Q: How does an antibody grip a surface where acidic and basic side chains sit among hydrophobic patches and exposed backbone? The target is thymidylate kinase from Clavibacter michiganensis subsp. michiganensis: MTGVFITLEGGDGVGKSTQSALLRGWLEDEGHEVVVTREPGGSELGVEIREIVLHRRGHIAPRAEALLYAADRAHHVETVVRPALDRGAVVLQDRYLDSSVAYQGAGRVLDAGEIRELSLWAAQGLLPDLTVLLDLDQAAARVRLDAARTRFDRLESERADFHERVRQAFLGLAGAEPERFLVVDAARPREEIAAAIRTRAQALIAAGASA

The starting antibody Fv, numbered sequentially along each chain, is: VH: QVQLQESGAELVRPGASVKLSCKASGYTFTSSSMNWVKQRPGQGLEWIGNIGLLLDRINYNQKFKDKATLTVDKSSNTAYIQLSSPTSEDSAVYYCTRNYGFESYWGQGTTLTVSA VL: DIQLTQSPALMSASPGEKVTMTCSASSSAVFMYWYQQKPRSSPKPWIYLASNLASGVPARFSGSGSGTSYSLTISSMEAEDAATYYCQQDQNLRWTFGGGTKLELK

Modelled complex:
Amino acid sequence: MTGVFITLEGGDGVGKSTQSALLRGWLEDEGHEVVVTREPGGSELGVEIREIVLHRRGHIAPRAEALLYAADRAHHVETVVRPALDRGAVVLQDRYLDSSVAYQGAGRVLDAGEIRELSLWAAQGLLPDLTVLLDLDQAAARVRLDAARTRFDRLESERADFHERVRQAFLGLAGAEPERFLVVDAARPREEIAAAIRTRAQALIAAGASA
Amino acid sequence: QVQLQESGAELVRPGASVKLSCKASGYTFTSSSMNWVKQRPGQGLEWIGNIGLLLDRINYNQKFKDKATLTVDKSSNTAYIQLSSPTSEDSAVYYCTRNYGFESYWGQGTTLTVSA
Amino acid sequence: DIQLTQSPALMSASPGEKVTMTCSASSSAVFMYWYQQKPRSSPKPWIYLASNLASGVPARFSGSGSGTSYSLTISSMEAEDAATYYCQQDQNLRWTFGGGTKLELK
């Protein structure tokens, strides 16, 4: 029986690690083997790649950044994710190819189609069974920012523009594959979000078991 | 600002191979794929193929794989399409286009006329 | 490859009218785009990922849809919106265009 591959996506600080921990606890209570991982940095080699891409100061060319993420993905999928899936485990992963498309494609303005193809090549075609997108309502984010000041400077507007491109890319990807994605409002109580994720994951696992 | 400058209009006889060019400027050539699109007079858009500069792959629409050859010269930031054995069916406007993120930038188009 | 069918092939609208045109895919598409083309001009990016407006596109335009069914809507027709609109999908770097919807000012 093949395992189940679940990924979590969204901006920084939207609660991906909290929701991963809650889902892991429930799955383990139900008797499943669960592998919790992330990209980049889900393997020993990946930890080194993560240090380079996230902690190196100075400019990293966008093409080099994308290739470093792809290198991490290729090794991680082959040595961690596929072996876990082959033994029937549930893999819960923080970020995957959708992050590359959103951040490197829309954010860094690389060709989003080429980034997706690079990611699929690196993963040898492996797609998640379920992708949970934790989305923060843009109106709520704008209200918080507006309440903090009466006027935005040029730098804050530029950062908002980048984040809006990334958010819209995630939402667009989710809209393109509605059966694979579960979009949740990250502003709701975490227990409510966890229940929605659990319901969808349970249905997915039950469908695989009946096959 | 990204700009794609295509070569000028061409008039060729049937069977005479022709090579059209598309020069990219204003941004790094290697950061995006280059696509070629055909449009016959009064007709719609037809994808010919692309050359993916990040992956260095070439993809062809099966309809054009024996008609068109896509190449690039990275040193001059120029993409090329060569059409073999042109016929009147090949008379069209040929566009080059490239993506940045999810948005595309288009050349002005090169009109190819294959005389009878 | 995914086939795209646009409807209607030709339509007219008066200033101020709401306009809706459709694009149907033969199988589920992932990256769906729309272009506007005026006579003697190259196509212009208009909508990406089904619903996101390209740079410079007026807010009266919107896109929607997923899977096999997509639409482009103009909330209030303006004379400058008269053009041909093409949908296009990108699956694994392989593109397909719809046949186009020609929108004329009435």

A: It has to cover the greasy patches while giving buried polar groups hydrogen-bond partners. Here the site spans several helices and adjoining loops, including target Val109 to Asp111. All structures and binding changes discussed are computed, with no measurement to confirm them.

Q: The starting design is our first reference. Tell me if heavy-chain S31L and F102Q with light-chain V30P compromise binding.

A: Yes, severely: the prediction yields no reliable complex. In the reference, heavy-chain Phe102 rests against target Val101, Ala106 and Ala112, while the other two positions only graze the target. Polar glutamine may suit that hydrophobic patch poorly, but no mutation is isolated.

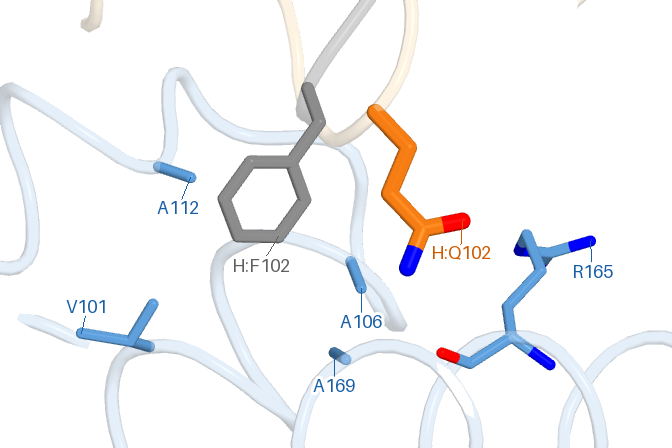
Heavy-chain F102Q overlaid on the reference pose near target Val101, Ala106 and Ala112, with the old side chain gray, the new orange and the target blue. Only one of the repeated predictions is pictured each time, with dashes for its possible hydrogen bonds; the discussion ignores those that don't recur across predictions.

Q: Give a verdict on heavy-chain L55F and G101K with light-chain A29V: tighter, looser or the same?

A: Much looser in the model, with no dependable pose. Heavy-chain Leu55 normally lies against target Glu114, Glu117 and Leu118, and Gly101 pairs its backbone with that of target Val109, Leu110 and Ala112. Extra bulk could disturb either site.

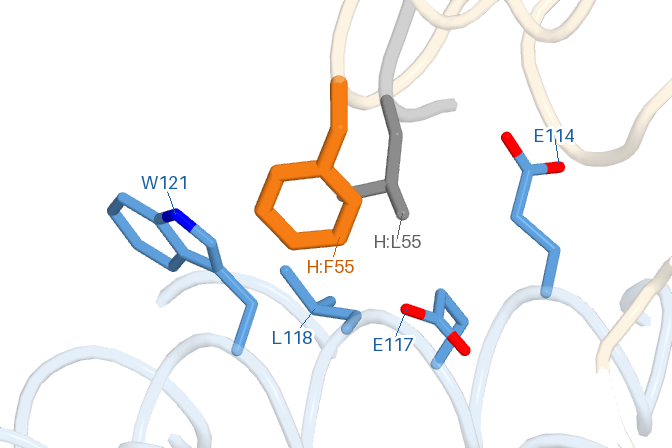
Heavy-chain L55F overlaid on the reference pose near target Glu114, Glu117 and Leu118.

Q: Weaker or stronger: the mutant with heavy-chain L54S and G101Q plus light-chain L93V?

A: Far weaker, as predicted, and its placement is uncertain. The shortened leucines formerly covered target Arg63 and Glu114 (heavy-chain Leu54) and Gly113, Glu114 and Glu117 (light-chain Leu93). Lost packing or the replaced glycine could be responsible.

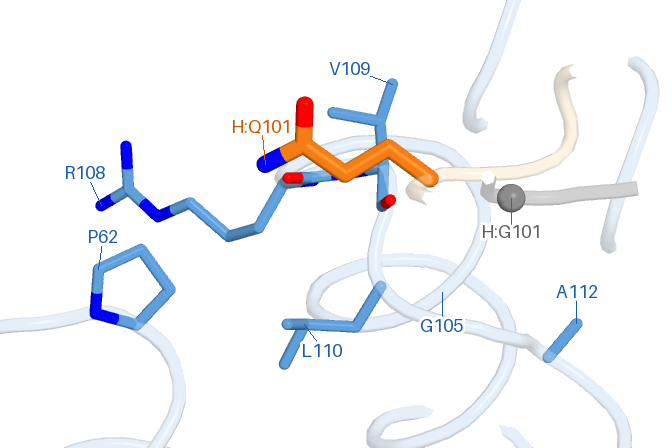
Heavy-chain G101Q overlaid on the reference pose near target Val109, Leu110 and Ala112.

Q: True or false: with heavy-chain L55R and Y100L plus light-chain L49W, binding falls below the reference.

A: True, by a wide computed margin, with no trustworthy pose. Arginine might complement the target glutamates beside heavy-chain Leu55, but suits target Leu118 less well. Tryptophan may crowd target Gly172, which light-chain Leu49 contacts. Their effects cannot be separated from that of Y100L.

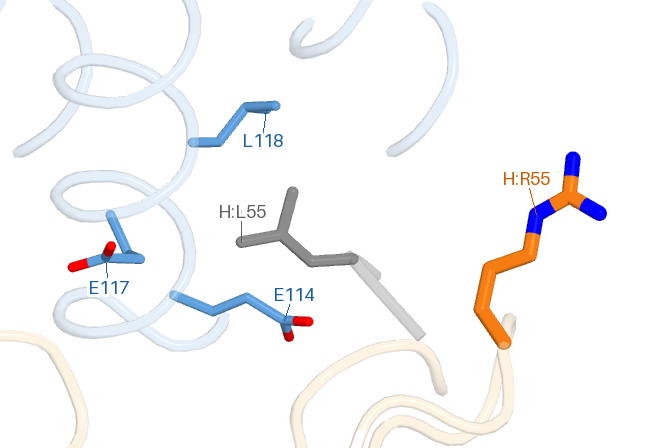
Heavy-chain L55R overlaid on the reference pose near target Glu114, Glu117 and Leu118.

Q: Comment on whether light-chain A29V alone favours or disfavours binding.

A: It favours predicted binding and becomes the reference. The contacts do not explain why: alanine brushes target Ala176, valine makes no stable contact, and light-chain Phe31 loses target Leu173. The earlier failure containing A29V therefore probably involves its heavy-chain companions.

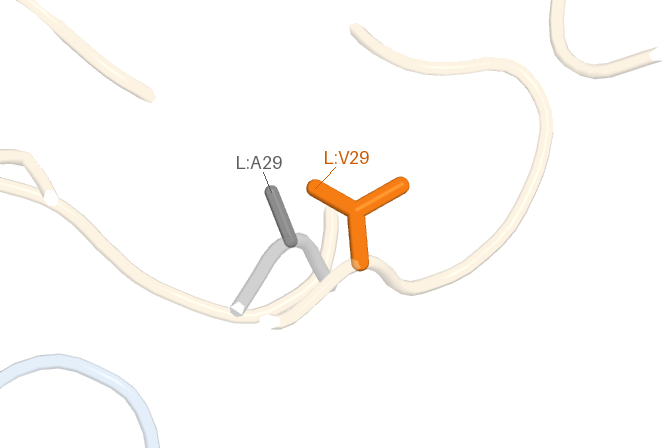
Light-chain A29V, with no target residue near enough to draw.

Q: Will heavy-chain G52S let the binder engage more strongly?

A: Yes, the model says so, and it is carried forward. Glycine hardly reaches target Glu114, whereas serine hydrogen-bonds to it, plausibly because a small hydroxyl suits that carboxylate. Heavy-chain Leu55 loses its backbone bond to Glu114, but Leu54 reaches target Leu67 and light-chain Phe31 regains target Leu173.

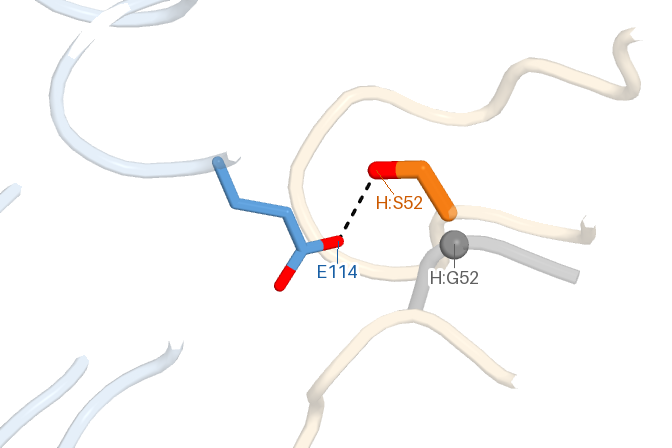
Heavy-chain G52S beside target Glu114.

Q: Tell me if heavy-chain S31D and L53F with light-chain W95Y compromise binding.

A: They don't; predicted binding strengthens, and all three join the reference. Heavy-chain positions 31 and 53 go from glancing contacts to Asp31 lying against target Leu110 and the Phe53 backbone bonding to target Glu114. Heavy-chain Thr30 gains a hydrogen bond to target Arg63, as do Ser33 and Asn99 to target Asp111. Light-chain position 95 has no lasting contact either way. The richer polar network may explain the gain, but credit belongs to the set.

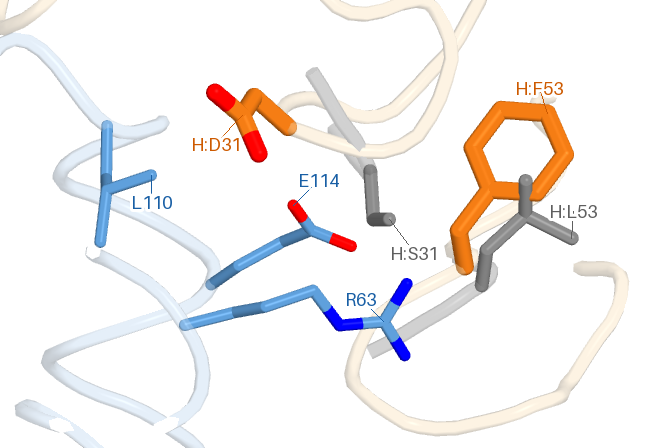
Heavy-chain S31D and L53F near target Arg63, Leu110 and Glu114.

Q: Your verdict on heavy-chain G101L: tighter, looser or the same?

A: Much looser by prediction, with no credible pose. This lone mutation shows that the glycine matters. Its backbone pairing with target Val109, Leu110 and Ala112 probably needs a close approach or a conformation that a side chain hinders.

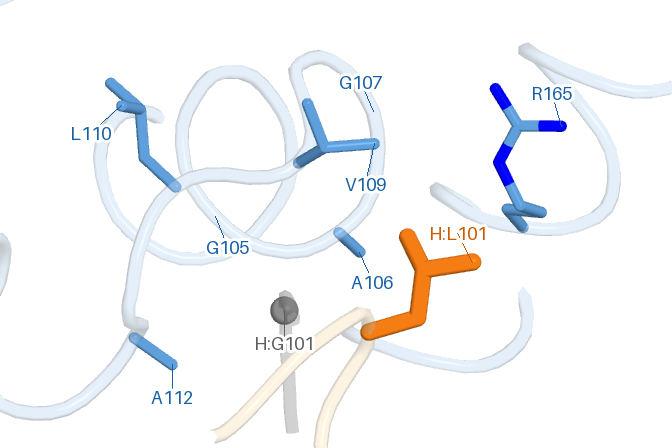
Heavy-chain G101L overlaid near target Gly105, Val109, Leu110 and Ala112.

Q: Weaker or stronger with heavy-chain F53Y and G101F plus light-chain V30N?

A: Weaker in the model. Heavy-chain Phe101 does fit, contacting target Gly105, Ala106, Arg108, Arg165 and Ala169, so a side chain here is possible. However, its backbone bond to target Val109 disappears, and heavy-chain Tyr53 loses the bond to target Glu114. Light-chain position 30 shifts from target Glu177 to Arg116. The added packing apparently fails to offset the losses.

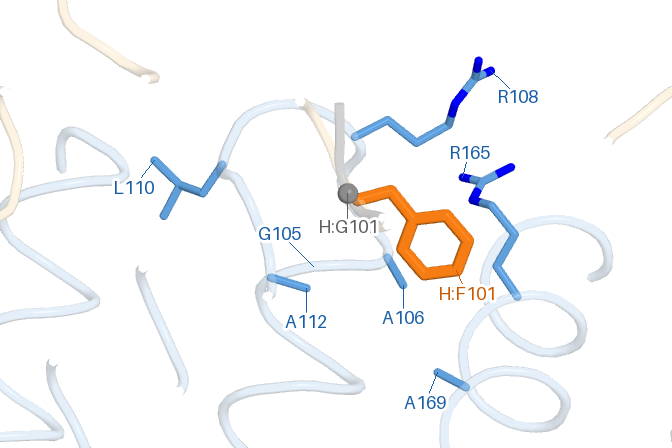
Heavy-chain G101F among target Gly105, Ala106, Arg108, Arg165 and Ala169.

Q: True or false: heavy-chain L55Q binds less well than the reference.

A: True, as computed. Leucine touches target Leu118, while glutamine finds no consistent partner. Heavy-chain Ser33 also trades its bonds to target Asp111 for one to Glu114. A leucine-to-leucine contact seems useful here, although hydrophobicity alone may not suffice, given the failed combination containing L55F.

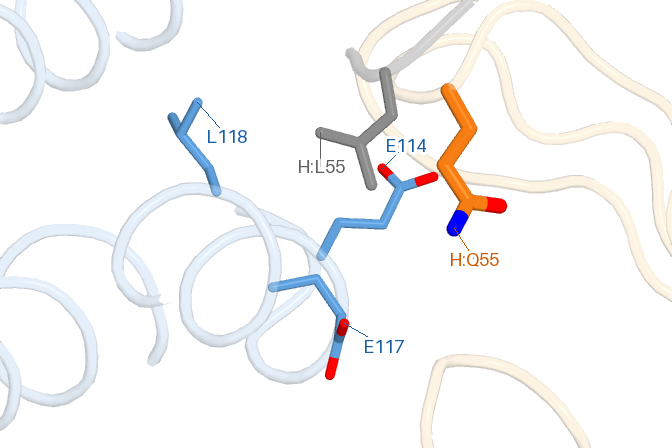
Heavy-chain L55Q near target Glu114, Glu117 and Leu118.

Q: Do heavy-chain D31W, L54R and L55F together favour or disfavour binding?

A: They strongly disfavour it in the prediction, leaving no reliable arrangement. Both replaced leucines contact target Leu118, and Leu54 also covers target Leu67. Charge and bulky rings may fit that patch badly, and tryptophan could crowd target Leu110.

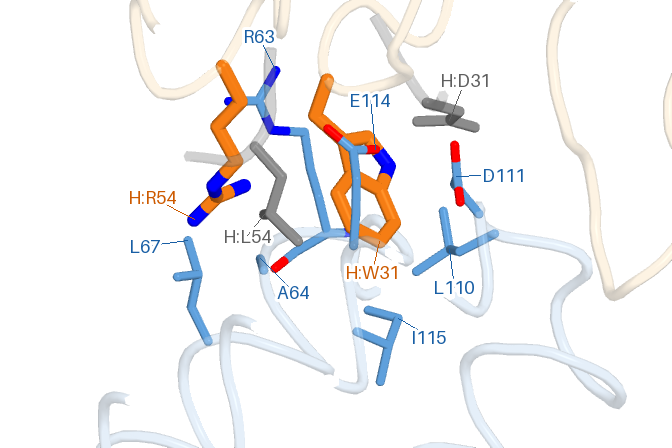
Heavy-chain D31W and L54R overlaid on the reference pose near target Arg63, Leu67, Leu110 and Glu114.

Q: Will heavy-chain T30E make the binder engage more strongly?

A: No, about as strongly by calculation, so threonine stays. Its hydrogen bond to target Arg63 becomes a salt bridge. The cost of pulling charged groups out of water may cancel the added attraction.

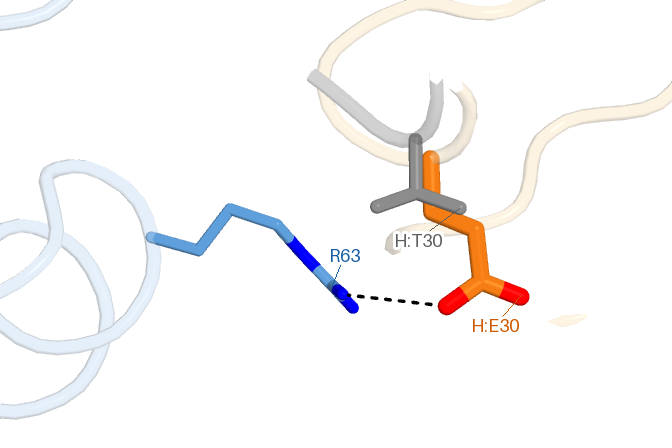
Heavy-chain T30E beside target Arg63.

Q: Tell me if heavy-chain F53S, L54K and G101D compromise binding.

A: Yes, heavily; the model cannot settle on a complex. Lysine replaces the leucine covering target Leu67 and Leu118, aspartate replaces the backbone-pairing glycine, and serine replaces a residue bonded to target Glu114. Burying the new charges could be costly, though blame cannot be assigned individually.

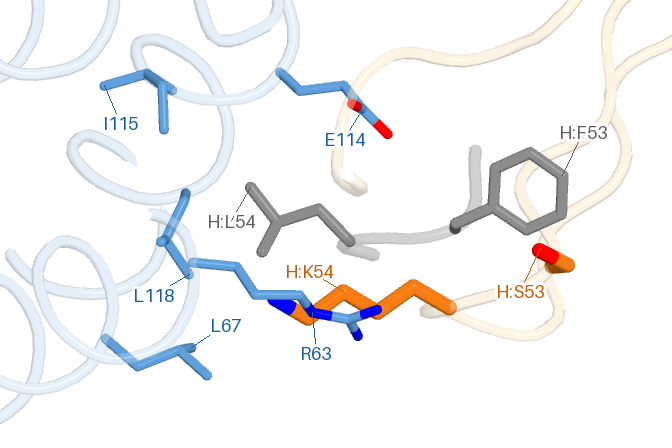
Heavy-chain L54K and F53S overlaid on the reference pose near target Arg63, Leu67, Glu114 and Leu118.

Q: Give a verdict on heavy-chain S33K, F53I and Y100R: tighter, looser or the same?

A: Looser, the prediction says. Lys33 forms a salt bridge with target Asp111 where serine hydrogen-bonded, and position 100 moves from target Val109 to Arg108. Meanwhile Ile53 and heavy-chain Leu54 lose their backbone bonds to target Glu114, and Leu54 leaves target Leu67 and Leu118. Charge pairing seems not to repay that disruption.

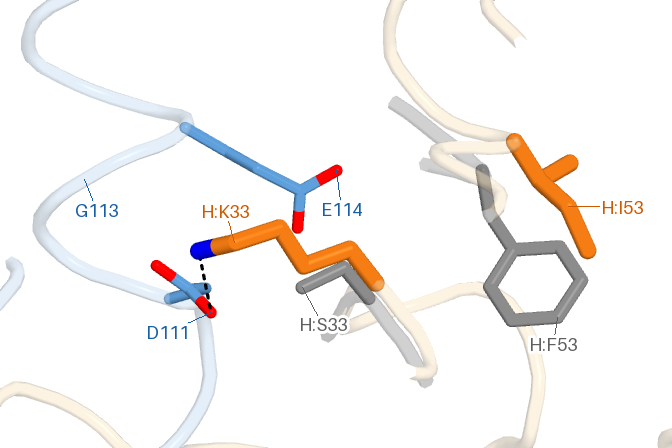
Heavy-chain S33K and F53I near target Asp111, Gly113 and Glu114.

Q: Weaker or stronger with heavy-chain D31F?

A: Predicted to be weaker. Aspartate contacts target Leu110; phenylalanine adds target Pro62, Arg63 and Val109, plus a backbone bond to Asp111. Yet heavy-chain Thr30 loses its bond to Arg63, Ser33 its backbone bond to Asp111, and Leu54 its contact with target Leu67. The ring may displace its neighbours.

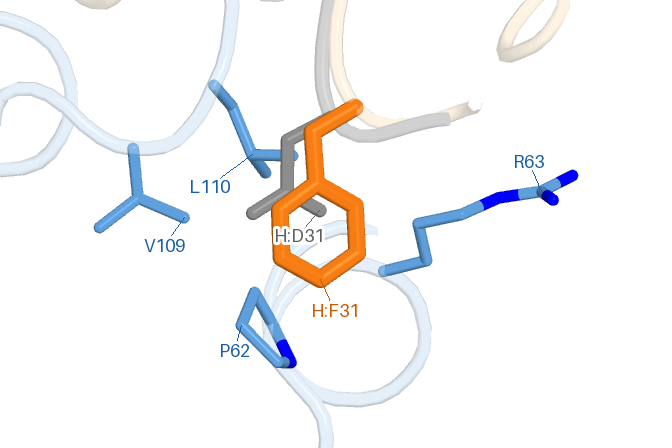
Heavy-chain D31F among target Pro62, Arg63, Val109 and Leu110.

Q: True or false: heavy-chain F102Y falls short of the reference.

A: True, modelled binding declines. Tyrosine hydrogen-bonds to the backbone of target Ala102 and Ala106 but gives up phenylalanine's contact with target Val101. Heavy-chain Gly101 also loses its bond to target Val109. Accommodating the hydroxyl probably shifts the loop.

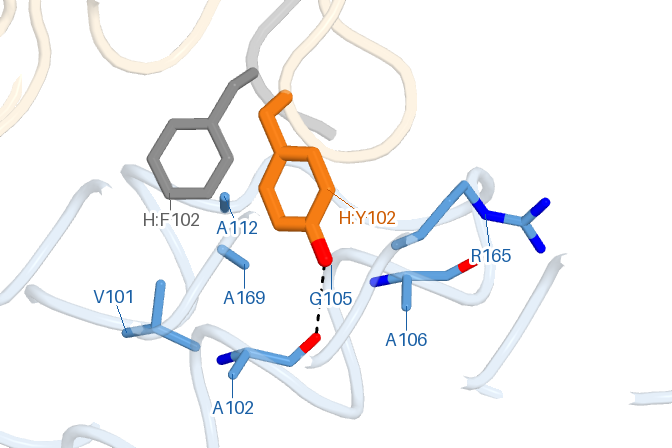
Heavy-chain F102Y among target Val101, Ala102, Ala106 and Ala112.

Q: Which design is best overall?

A: The one carrying heavy-chain S31D, G52S and L53F with light-chain A29V and W95Y. It has a confidently modelled interface and far better predicted binding than the start: VH: QVQLQESGAELVRPGASVKLSCKASGYTFTDSSMNWVKQRPGQGLEWIGNISFLLDRINYNQKFKDKATLTVDKSSNTAYIQLSSPTSEDSAVYYCTRNYGFESYWGQGTTLTVSA VL: DIQLTQSPALMSASPGEKVTMTCSASSSVVFMYWYQQKPRSSPKPWIYLASNLASGVPARFSGSGSGTSYSLTISSMEAEDAATYYCQQDQNLRYTFGGGTKLELK

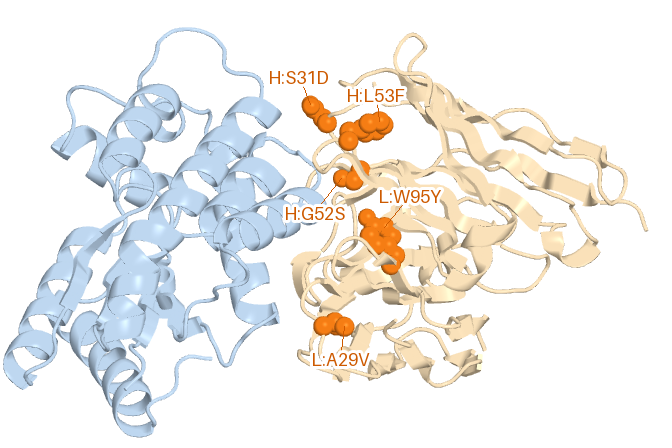
The final complex, with the target pale blue, the binder pale orange and mutated side chains as orange spheres.

Q: What does this target want from a binder?

A: The predictions favour glycine at heavy-chain 101, pairing with the target backbone at Val109, Leu110 and Ala112, and phenylalanine at 102 on the Val101 patch. They favour small polar groups, heavy-chain Ser33, Asn99 and Ser52, alongside backbone hydrogen bonds around target Asp111 and Glu114, and leucines at heavy-chain 54 and 55 over target Leu67 and Leu118. Light-chain Phe31, Leu49 and Leu93 supply further packing, although the latter two change only in combinations and Phe31 goes untested.

The predictions argue against replacing heavy-chain Gly101, putting polar groups at heavy-chain 55 or 102, or placing a large ring at heavy-chain 31. Extra contacts and salt bridges bring no predicted gain here when they cost existing hydrogen bonds and packing.